Designing a minibinder against a heme utilization protein

The target was a heme utilization protein from an unclassified Candidatus Riflebacteria, possibly a single domain of it: MTTAQIASLSTDQIADLTTTQAKGLTALQIKALSTDQVAEIEAVDIQQFTATQIAAFTTTQIPALTSDQINALSATQIKALTTAQITSLSNAQIDNFTSDDIQALTNVQISKLTTTQITGLSTDQIAALTTSQISALTPDQVAVMTTDQIQALNFA

The starting design was a minibinder of 65 residues: SRFREARRDILEAIMEQDISREELRRRIEEAAAELGMEGSAEFEQARKQFYFVWEYRQKARRRAQ

Predicted structure:
Amino acid sequence: MTTAQIASLSTDQIADLTTTQAKGLTALQIKALSTDQVAEIEAVDIQQFTATQIAAFTTTQIPALTSDQINALSATQIKALTTAQITSLSNAQIDNFTSDDIQALTNVQISKLTTTQITGLSTDQIAALTTSQISALTPDQVAVMTTDQIQALNFA
Amino acid sequence: SRFREARRDILEAIMEQDISREELRRRIEEAAAELGMEGSAEFEQARKQFYFVWEYRQKARRRAQ
């Protein structure tokens, strides 16, 4: 299937993709999807995407991922997000990150969270940061943390 | 609680006032004594939070120069 053919699929046709068909999408085919098509990929299919497929989403497509799709991501898939993809996540999407999801972020991914994303982290999410991840925070990131967020940092 | 308020006050001083490391140490030790929390695990976490934020604020000031 060409990128033009994949781009022509309706949202219903995207929702009807089998897991085998979804796993067969190439990076170029994923990049060709509209934001409406991305939002219609079933969470169970997202769950089966390789690191290469996860990394293929464009920064325009990333904000279209739904809460169900975000919740389907494994630790391996979270680590596969590029720094550009991390910065493109909305605060609403980051709100869906569990403690395990937060802990899965690499130190480089932590260092690339924007100051807006930092201020949006809940105290439970801040409390999930490991000592290694705390060390990865930049001065600009720490400068925007609220007193409640600072109080949640766990140095044990 | 008295501990929560004391911790908030010290953090606000670090973030909003340009206090020296010596002034920070003095405020921390006074708070620990007034609360009767010297050596407690809970207060030790707060101490680490205070110095972490203070050190990062100094790094940001030096980089802005």

The site lay among the short helices and loops at the target's C-terminal end, from Ile134 to Ala156, so every residue below numbered over 100 is the target's and the rest are the binder's. The binder's first helix rested Arg7 on Gln151 and Leu11 on Thr147, Ile150 and Gln151. Its third helix ran from Phe155 to Pro139, with Phe52 against the hydrophobic side chains of Ile134, Val142, Leu153 and Phe155.

All structures and outcomes here were computed, and none was measured by experiment. Each trial edited the working design, meaning the best one so far, and was compared with it.

Trial 1. The edits were Arg8 to His, Met15 to Leu and Gln45 to Phe. Arg8 had grazed Thr147 and Gln151, Met15 had grazed Met145 and Thr147, and Gln45 had lain against Phe155 and hydrogen-bonded to its backbone. The edited binder was predicted to bind far less avidly than the working design, and the edits were dropped. It could not be placed reliably on the target. Phe cannot make the side-chain hydrogen bond that Gln made, but any of the edits could have been responsible.

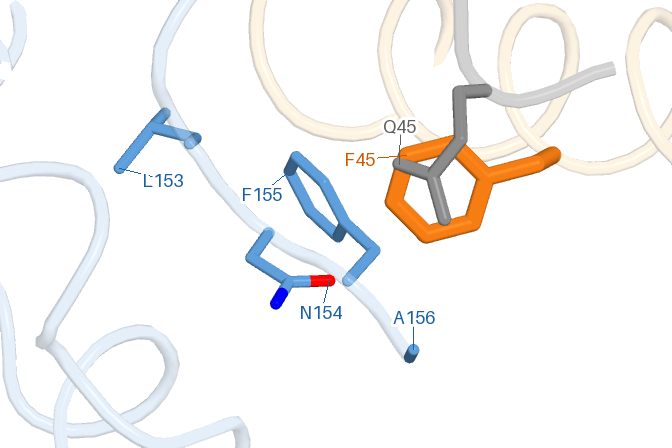
Gln45 to Phe near the target's Leu153, Asn154, Phe155 and Ala156, with the old side chain gray, the new one orange and target residues blue. The close-ups each come from a single predicted structure, whose polar contacts are dashed; a bond that most other predictions lack is treated as absent in the text.

Trial 2. The edits were Met15 to Gln, Gln49 to Leu and Arg57 to Leu. Met15 had only brushed the target, and Arg57 had no lasting contact. Gln49 had touched Ile150, Gln151 and Phe155 and hydrogen-bonded to the backbone of Gln151 and Leu153. This mutant was expected to bind more avidly, and it became the working design. Gln15 hydrogen-bonded to Thr147 and the Met145 backbone, Leu49 nestled against Ile150, Leu153 and Phe155, and Leu57 reached Ala143. Arg8 and Ala60 gained contacts, while Gln45 and Lys48 left Phe155. Matching nonpolar side chains to nonpolar surface, and an amide to exposed polar groups, plausibly helped, though no edit could be credited alone.

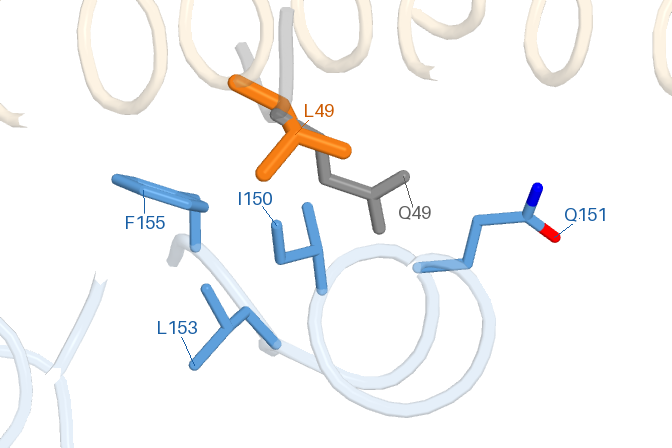
Gln49 to Leu, with the target's Ile150, Gln151, Leu153 and Phe155.

Trial 3. The edits were Arg8 to Ala, Glu12 to Asp and Arg63 to Ile. Arg8 had rested on Thr147 and formed a salt bridge with Asp148, Glu12 had skimmed Thr147, and Arg63 had formed a salt bridge with Asp140. The computed effect on binding was severely detrimental, and the edits were discarded. No dependable pose emerged. Removing positive charges that faced target aspartates may have mattered, but the edits' separate effects were unknown.

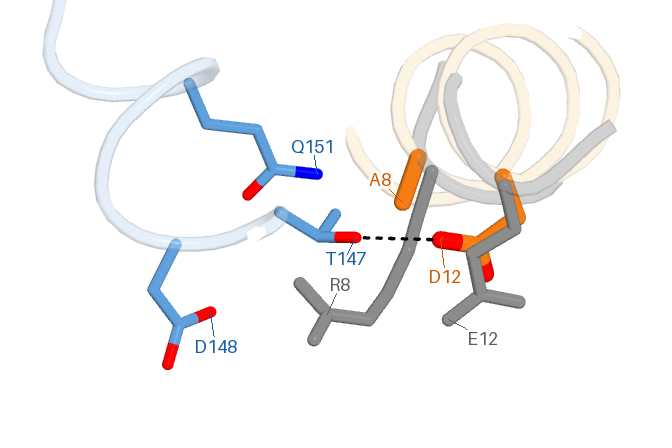
Arg8 to Ala and Glu12 to Asp, with the target's Thr147, Asp148 and Gln151.

Trial 4. The edit was Tyr56 to Gln. The tyrosine had lain over Thr138, Pro139 and Val142 and hydrogen-bonded to the Ser135 backbone. The edit was a predicted gain for binding and was carried forward. Gln56 kept only the packing against Pro139 and Val142, so the contacts did not explain the gain. Perhaps a slimmer, flexible side chain fitted beside this loop more easily than a rigid ring.

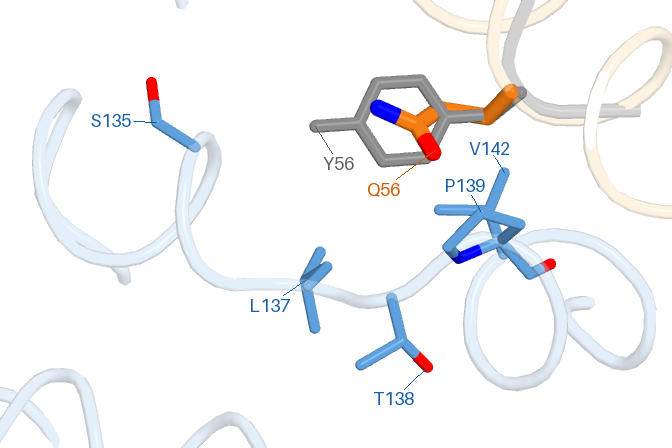
Tyr56 to Gln, with the target's Ser135, Leu137, Thr138, Pro139 and Val142.

Trial 5. The edits were Phe3 to Leu, Gln15 to Ala and Gln56 to Asn. Phe3 had no regular partner, Gln15 had hydrogen-bonded to Met145 and Thr147, and Gln56 had touched Pro139 and Val142. Versus the working design, the variant was modelled as much the weaker binder and was set aside. Ala15 still touched Thr147 and Ile150 but made no hydrogen bonds, Asn56 kept the same neighbors, and Leu3 grazed Ala156. The binder shifted: Arg7 bonded to Leu153, Asn154 and Phe155, while Arg8 left Thr147 and Asp148, and Leu49 left Ile150. Losing the Gln15 anchor was one possible cause.

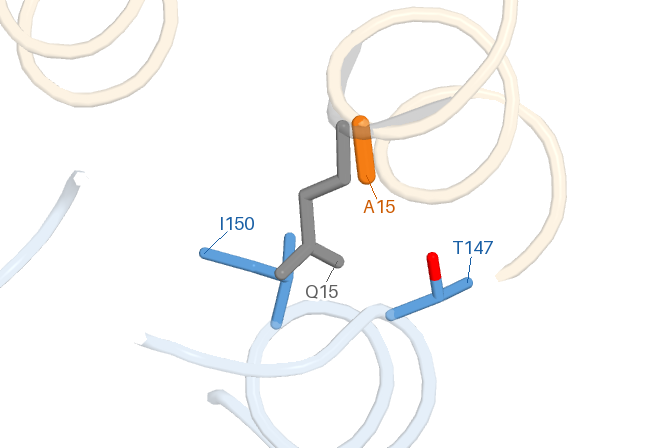
Gln15 to Ala near the target's Thr147 and Ile150, with the old binder superimposed on the new pose.

Trial 6. The edit was Gln56 to Ala, at the residue lying against Pro139 and Val142. The predicted affinity declined, so Gln56 stayed. Alanine touched the same residues, but a methyl group presumably covered less of them. Taken with trial 4, this suggested that the position suited something longer than Ala and less bulky than Tyr.

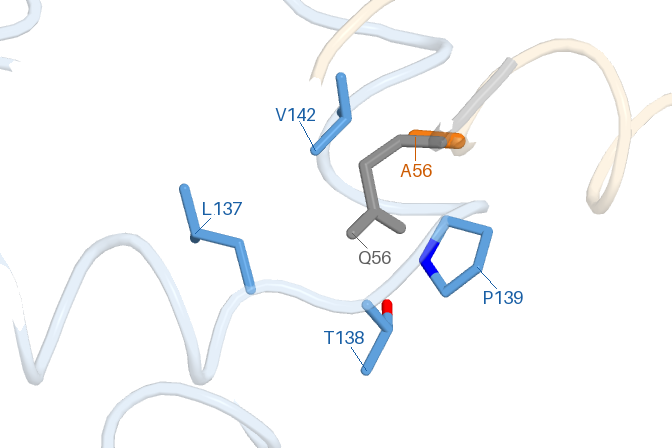
Gln56 to Ala, with the target's Leu137, Thr138, Pro139 and Val142.

Trial 7. The edit was Arg7 to Leu. The arginine had hydrogen-bonded to Gln151. The binder with Leu7 was expected to bind far less avidly than the working design and was not kept. The leucine merely brushed Ile150, and a new contact between Phe52 and Ser135 did not compensate. Leucine probably lacked both the reach and the hydrogen-bond donors for this polar edge of the site.

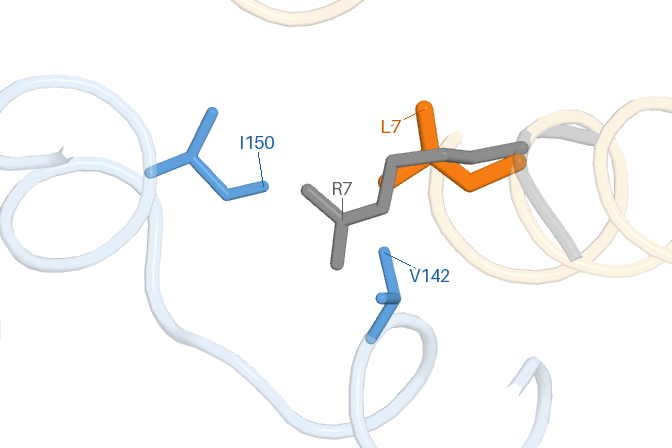
Arg7 to Leu near the target's Val142 and Ile150, with the old binder superimposed on the new pose.

Trial 8. The edit was Glu12 to Gln. The glutamate had leaned on Thr147. The mutant was predicted to bind about as well as the working design, which kept Glu12. Glutamine, nearly identical in shape, made the same contact, suggesting that the negative charge mattered little here.

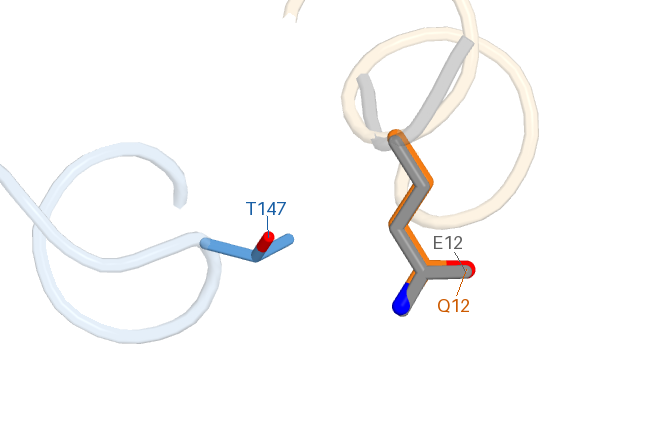
Glu12 to Gln, with the target's Thr147.

Trial 9. The edits were Arg4 to Tyr, Gln56 to Val and Lys59 to Phe. Arg4 had just reached Gln151, Gln56 had touched Pro139 and Val142, and Lys59 had also rested on Pro139. The modelled effect on binding was strongly unfavorable, and none was retained. The complex was too uncertain for contacts to be read. A branched valine and an aromatic ring may have fitted poorly around Pro139, although Tyr4 could not be excluded as the cause.

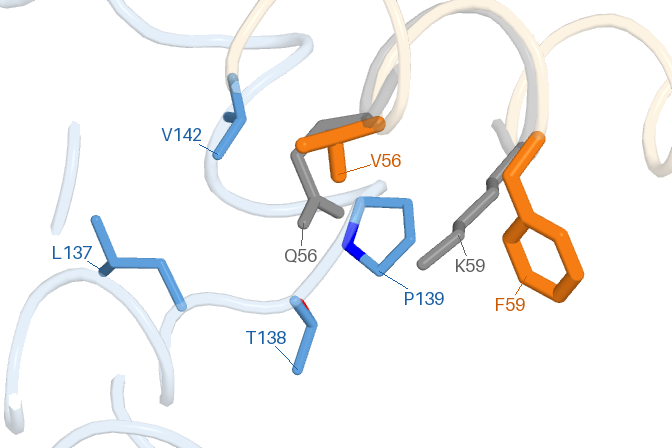
Gln56 to Val and Lys59 to Phe, with the target's Leu137, Thr138, Pro139 and Val142.

Trial 10. The edit was Val53 to Lys. The valine had sat against Ile150. The edit was a computed loss for binding, and Val53 remained. Lysine still touched Ile150 and added hydrogen bonds to the backbone of Val142, Ala143 and Met145. However, Gln15 lost its bond to Met145, and Arg8 lost Thr147 and Asp148. The new bonds probably did not repay those losses and the cost of taking a charge out of water into a largely nonpolar spot.

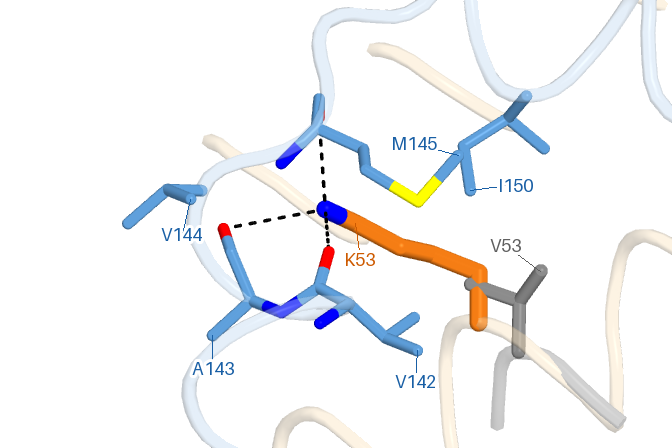
Val53 to Lys, with the target's Val142, Ala143, Val144, Met145 and Ile150.

Trial 11. The edits were Leu11 to Tyr, Gln15 to Phe and Leu57 to Phe. Leu11 had contacted Thr147, Ile150 and Gln151, Gln15 had bonded to Met145 and Thr147, and Leu57 had covered Val142 and Ala143. Against the working design, this variant was predicted to be by far the weaker binder, and it was abandoned. No credible binding position was found. The rings may have crowded the interface, and Phe15 could not replace glutamine's hydrogen bonds, but neither explanation was tested alone.

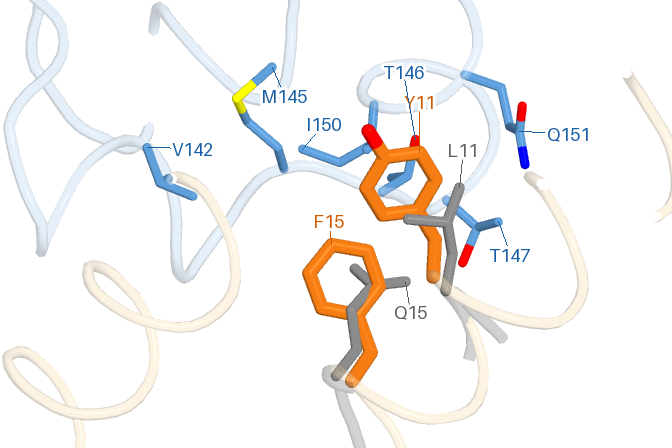
Gln15 to Phe and Leu11 to Tyr, with the target's Val142, Met145, Thr146, Thr147, Ile150 and Gln151.

Trial 12. The edit was Arg7 to Tyr, again replacing the hydrogen-bonding partner of Gln151. The computed affinity fell sharply, so Arg7 stayed. Tyrosine lay against Gln151 without bonding to it, and Gln45 picked up Ala156. Since both Leu and Tyr had lost the bond, the position seemed to need a long, flexible donor.

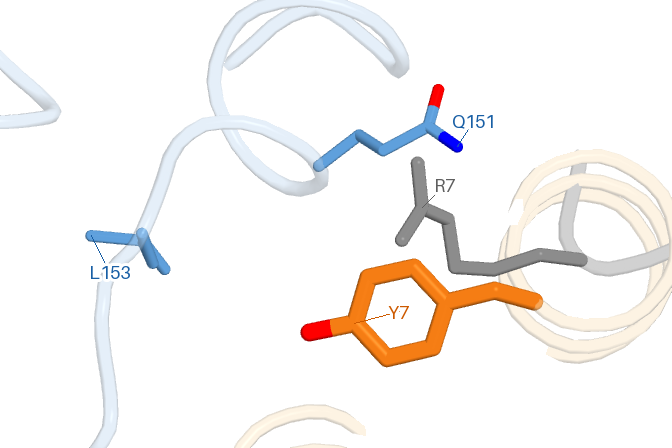
Arg7 to Tyr, with the target's Gln151 and Leu153.

Trial 13. The edit was Arg63 to Met. In the working design's model, the arginine only skimmed Pro139. The binder with Met63 was expected to bind about as avidly, and the working design was unchanged. Methionine settled onto Pro139, but this contact at the rim apparently added little.

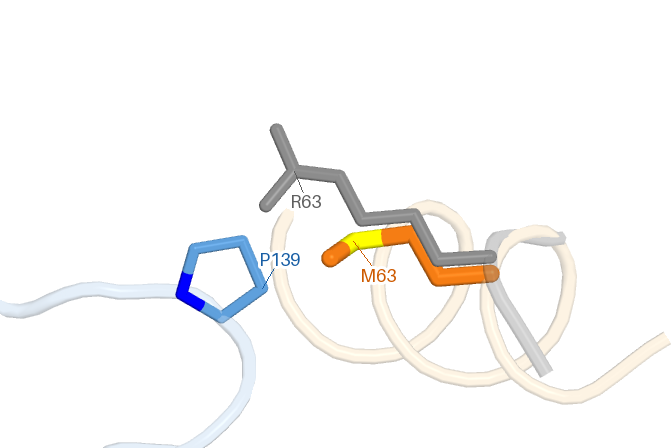
Arg63 to Met, with the target's Pro139.

Trial 14. The edit was Val53 to Leu. The valine's packing partner had been Ile150. The mutant was predicted to bind more avidly and became the working design. Leu53 reached Val142 and Leu153 as well as Ile150, probably filling a hydrophobic hollow that valine had left partly empty. Arg7 gained hydrogen bonds to the backbone of Gln151 and Leu153, and the Arg8 backbone bonded to Gln151. Arg8 gave up Thr147 and Asp148, and Gln15 lost its bond to Thr147, so those contacts were apparently replaceable.

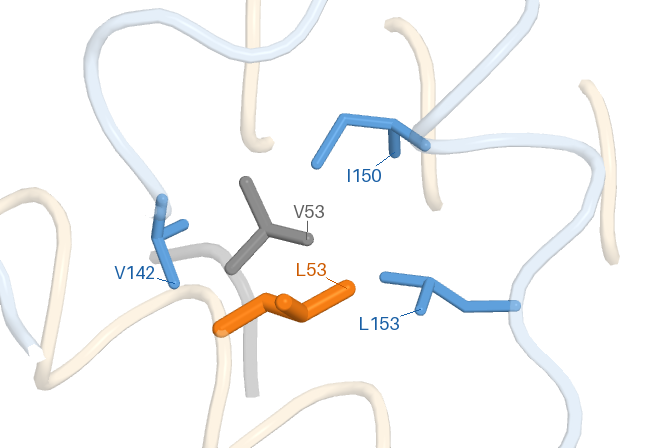
Val53 to Leu, with the target's Val142, Ile150 and Leu153.

Trial 15. The edit was Leu53 to Phe. The leucine had lain among Val142, Ile150 and Leu153. The predicted effect on binding was highly detrimental, and Leu53 was retained. Phenylalanine touched Val142 and Ile150 but missed Leu153. Arg7 lost its bonds to the target's backbone, and Gln15 lost one to the Thr146 backbone. The ring was probably too bulky for the hollow and disturbed the seating of the first helix.

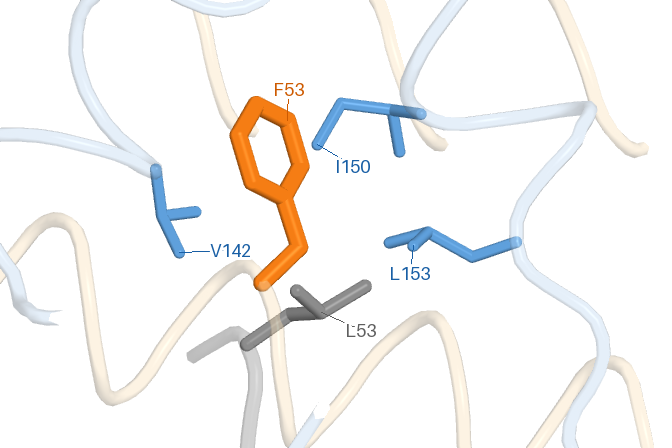
Leu53 to Phe, with the target's Val142, Ile150 and Leu153.

Trial 16. The edit was Arg63 to Ala. The arginine now rested on Pro139 and formed a salt bridge with Asp140. The edit was computed to be roughly binding-neutral, and Arg63 was left in place. Alanine made no lasting contact. As with Met63, the result suggested that this position contributed little, perhaps because water weakens an exposed salt bridge.

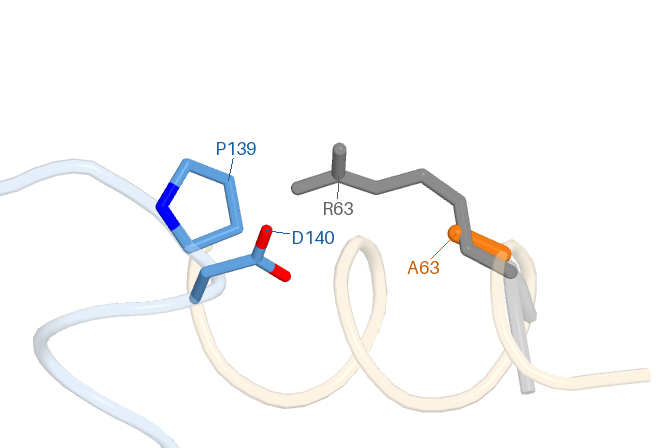
Arg63 to Ala, with the target's Pro139 and Asp140.

The best design overall came from trial 14 and carried Met15 to Gln, Gln49 to Leu, Val53 to Leu, Tyr56 to Gln and Arg57 to Leu. It was predicted to bind far better than the starting design, and its interface was modelled with confidence.

Its sequence was: SRFREARRDILEAIQEQDISREELRRRIEEAAAELGMEGSAEFEQARKLFYFLWEQLQKARRRAQ

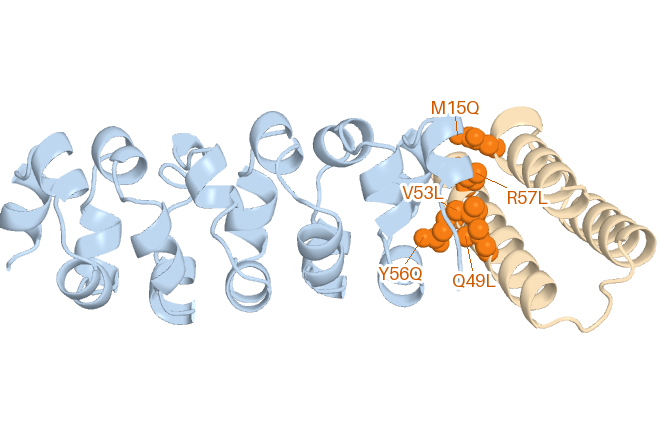
The whole final complex, with the target pale blue, the binder pale orange and the side chains that differ from the start as orange spheres.

The predictions favored a closely fitted hydrophobic center. The binder's Leu11, Leu49, Phe52, Leu53 and Leu57 together covered the target's Ile134, Val142, Ala143, Ile150, Leu153 and Phe155. Of these positions only 53 was tested alone, and it preferred Leu to the smaller Val, with charged Lys and bulky Phe to be avoided.

Around that center, the predictions favored long, flexible polar side chains able to reach the target's backbone. Arg7 bonded to Gln151 and Leu153, and neither Leu nor Tyr could replace it. Gln56 lay on Pro139 and Val142, bonded to Leu137 in the final model, and outperformed both Tyr and Ala. Gln15 bonded to Met145 and Thr146, though its value was never isolated. Position 12 tolerated Gln, and position 63 tolerated Met or Ala. The changes to avoid were those that stripped the hydrogen bonds from position 7, buried a charge at 53 or pushed an extra aromatic ring into the center.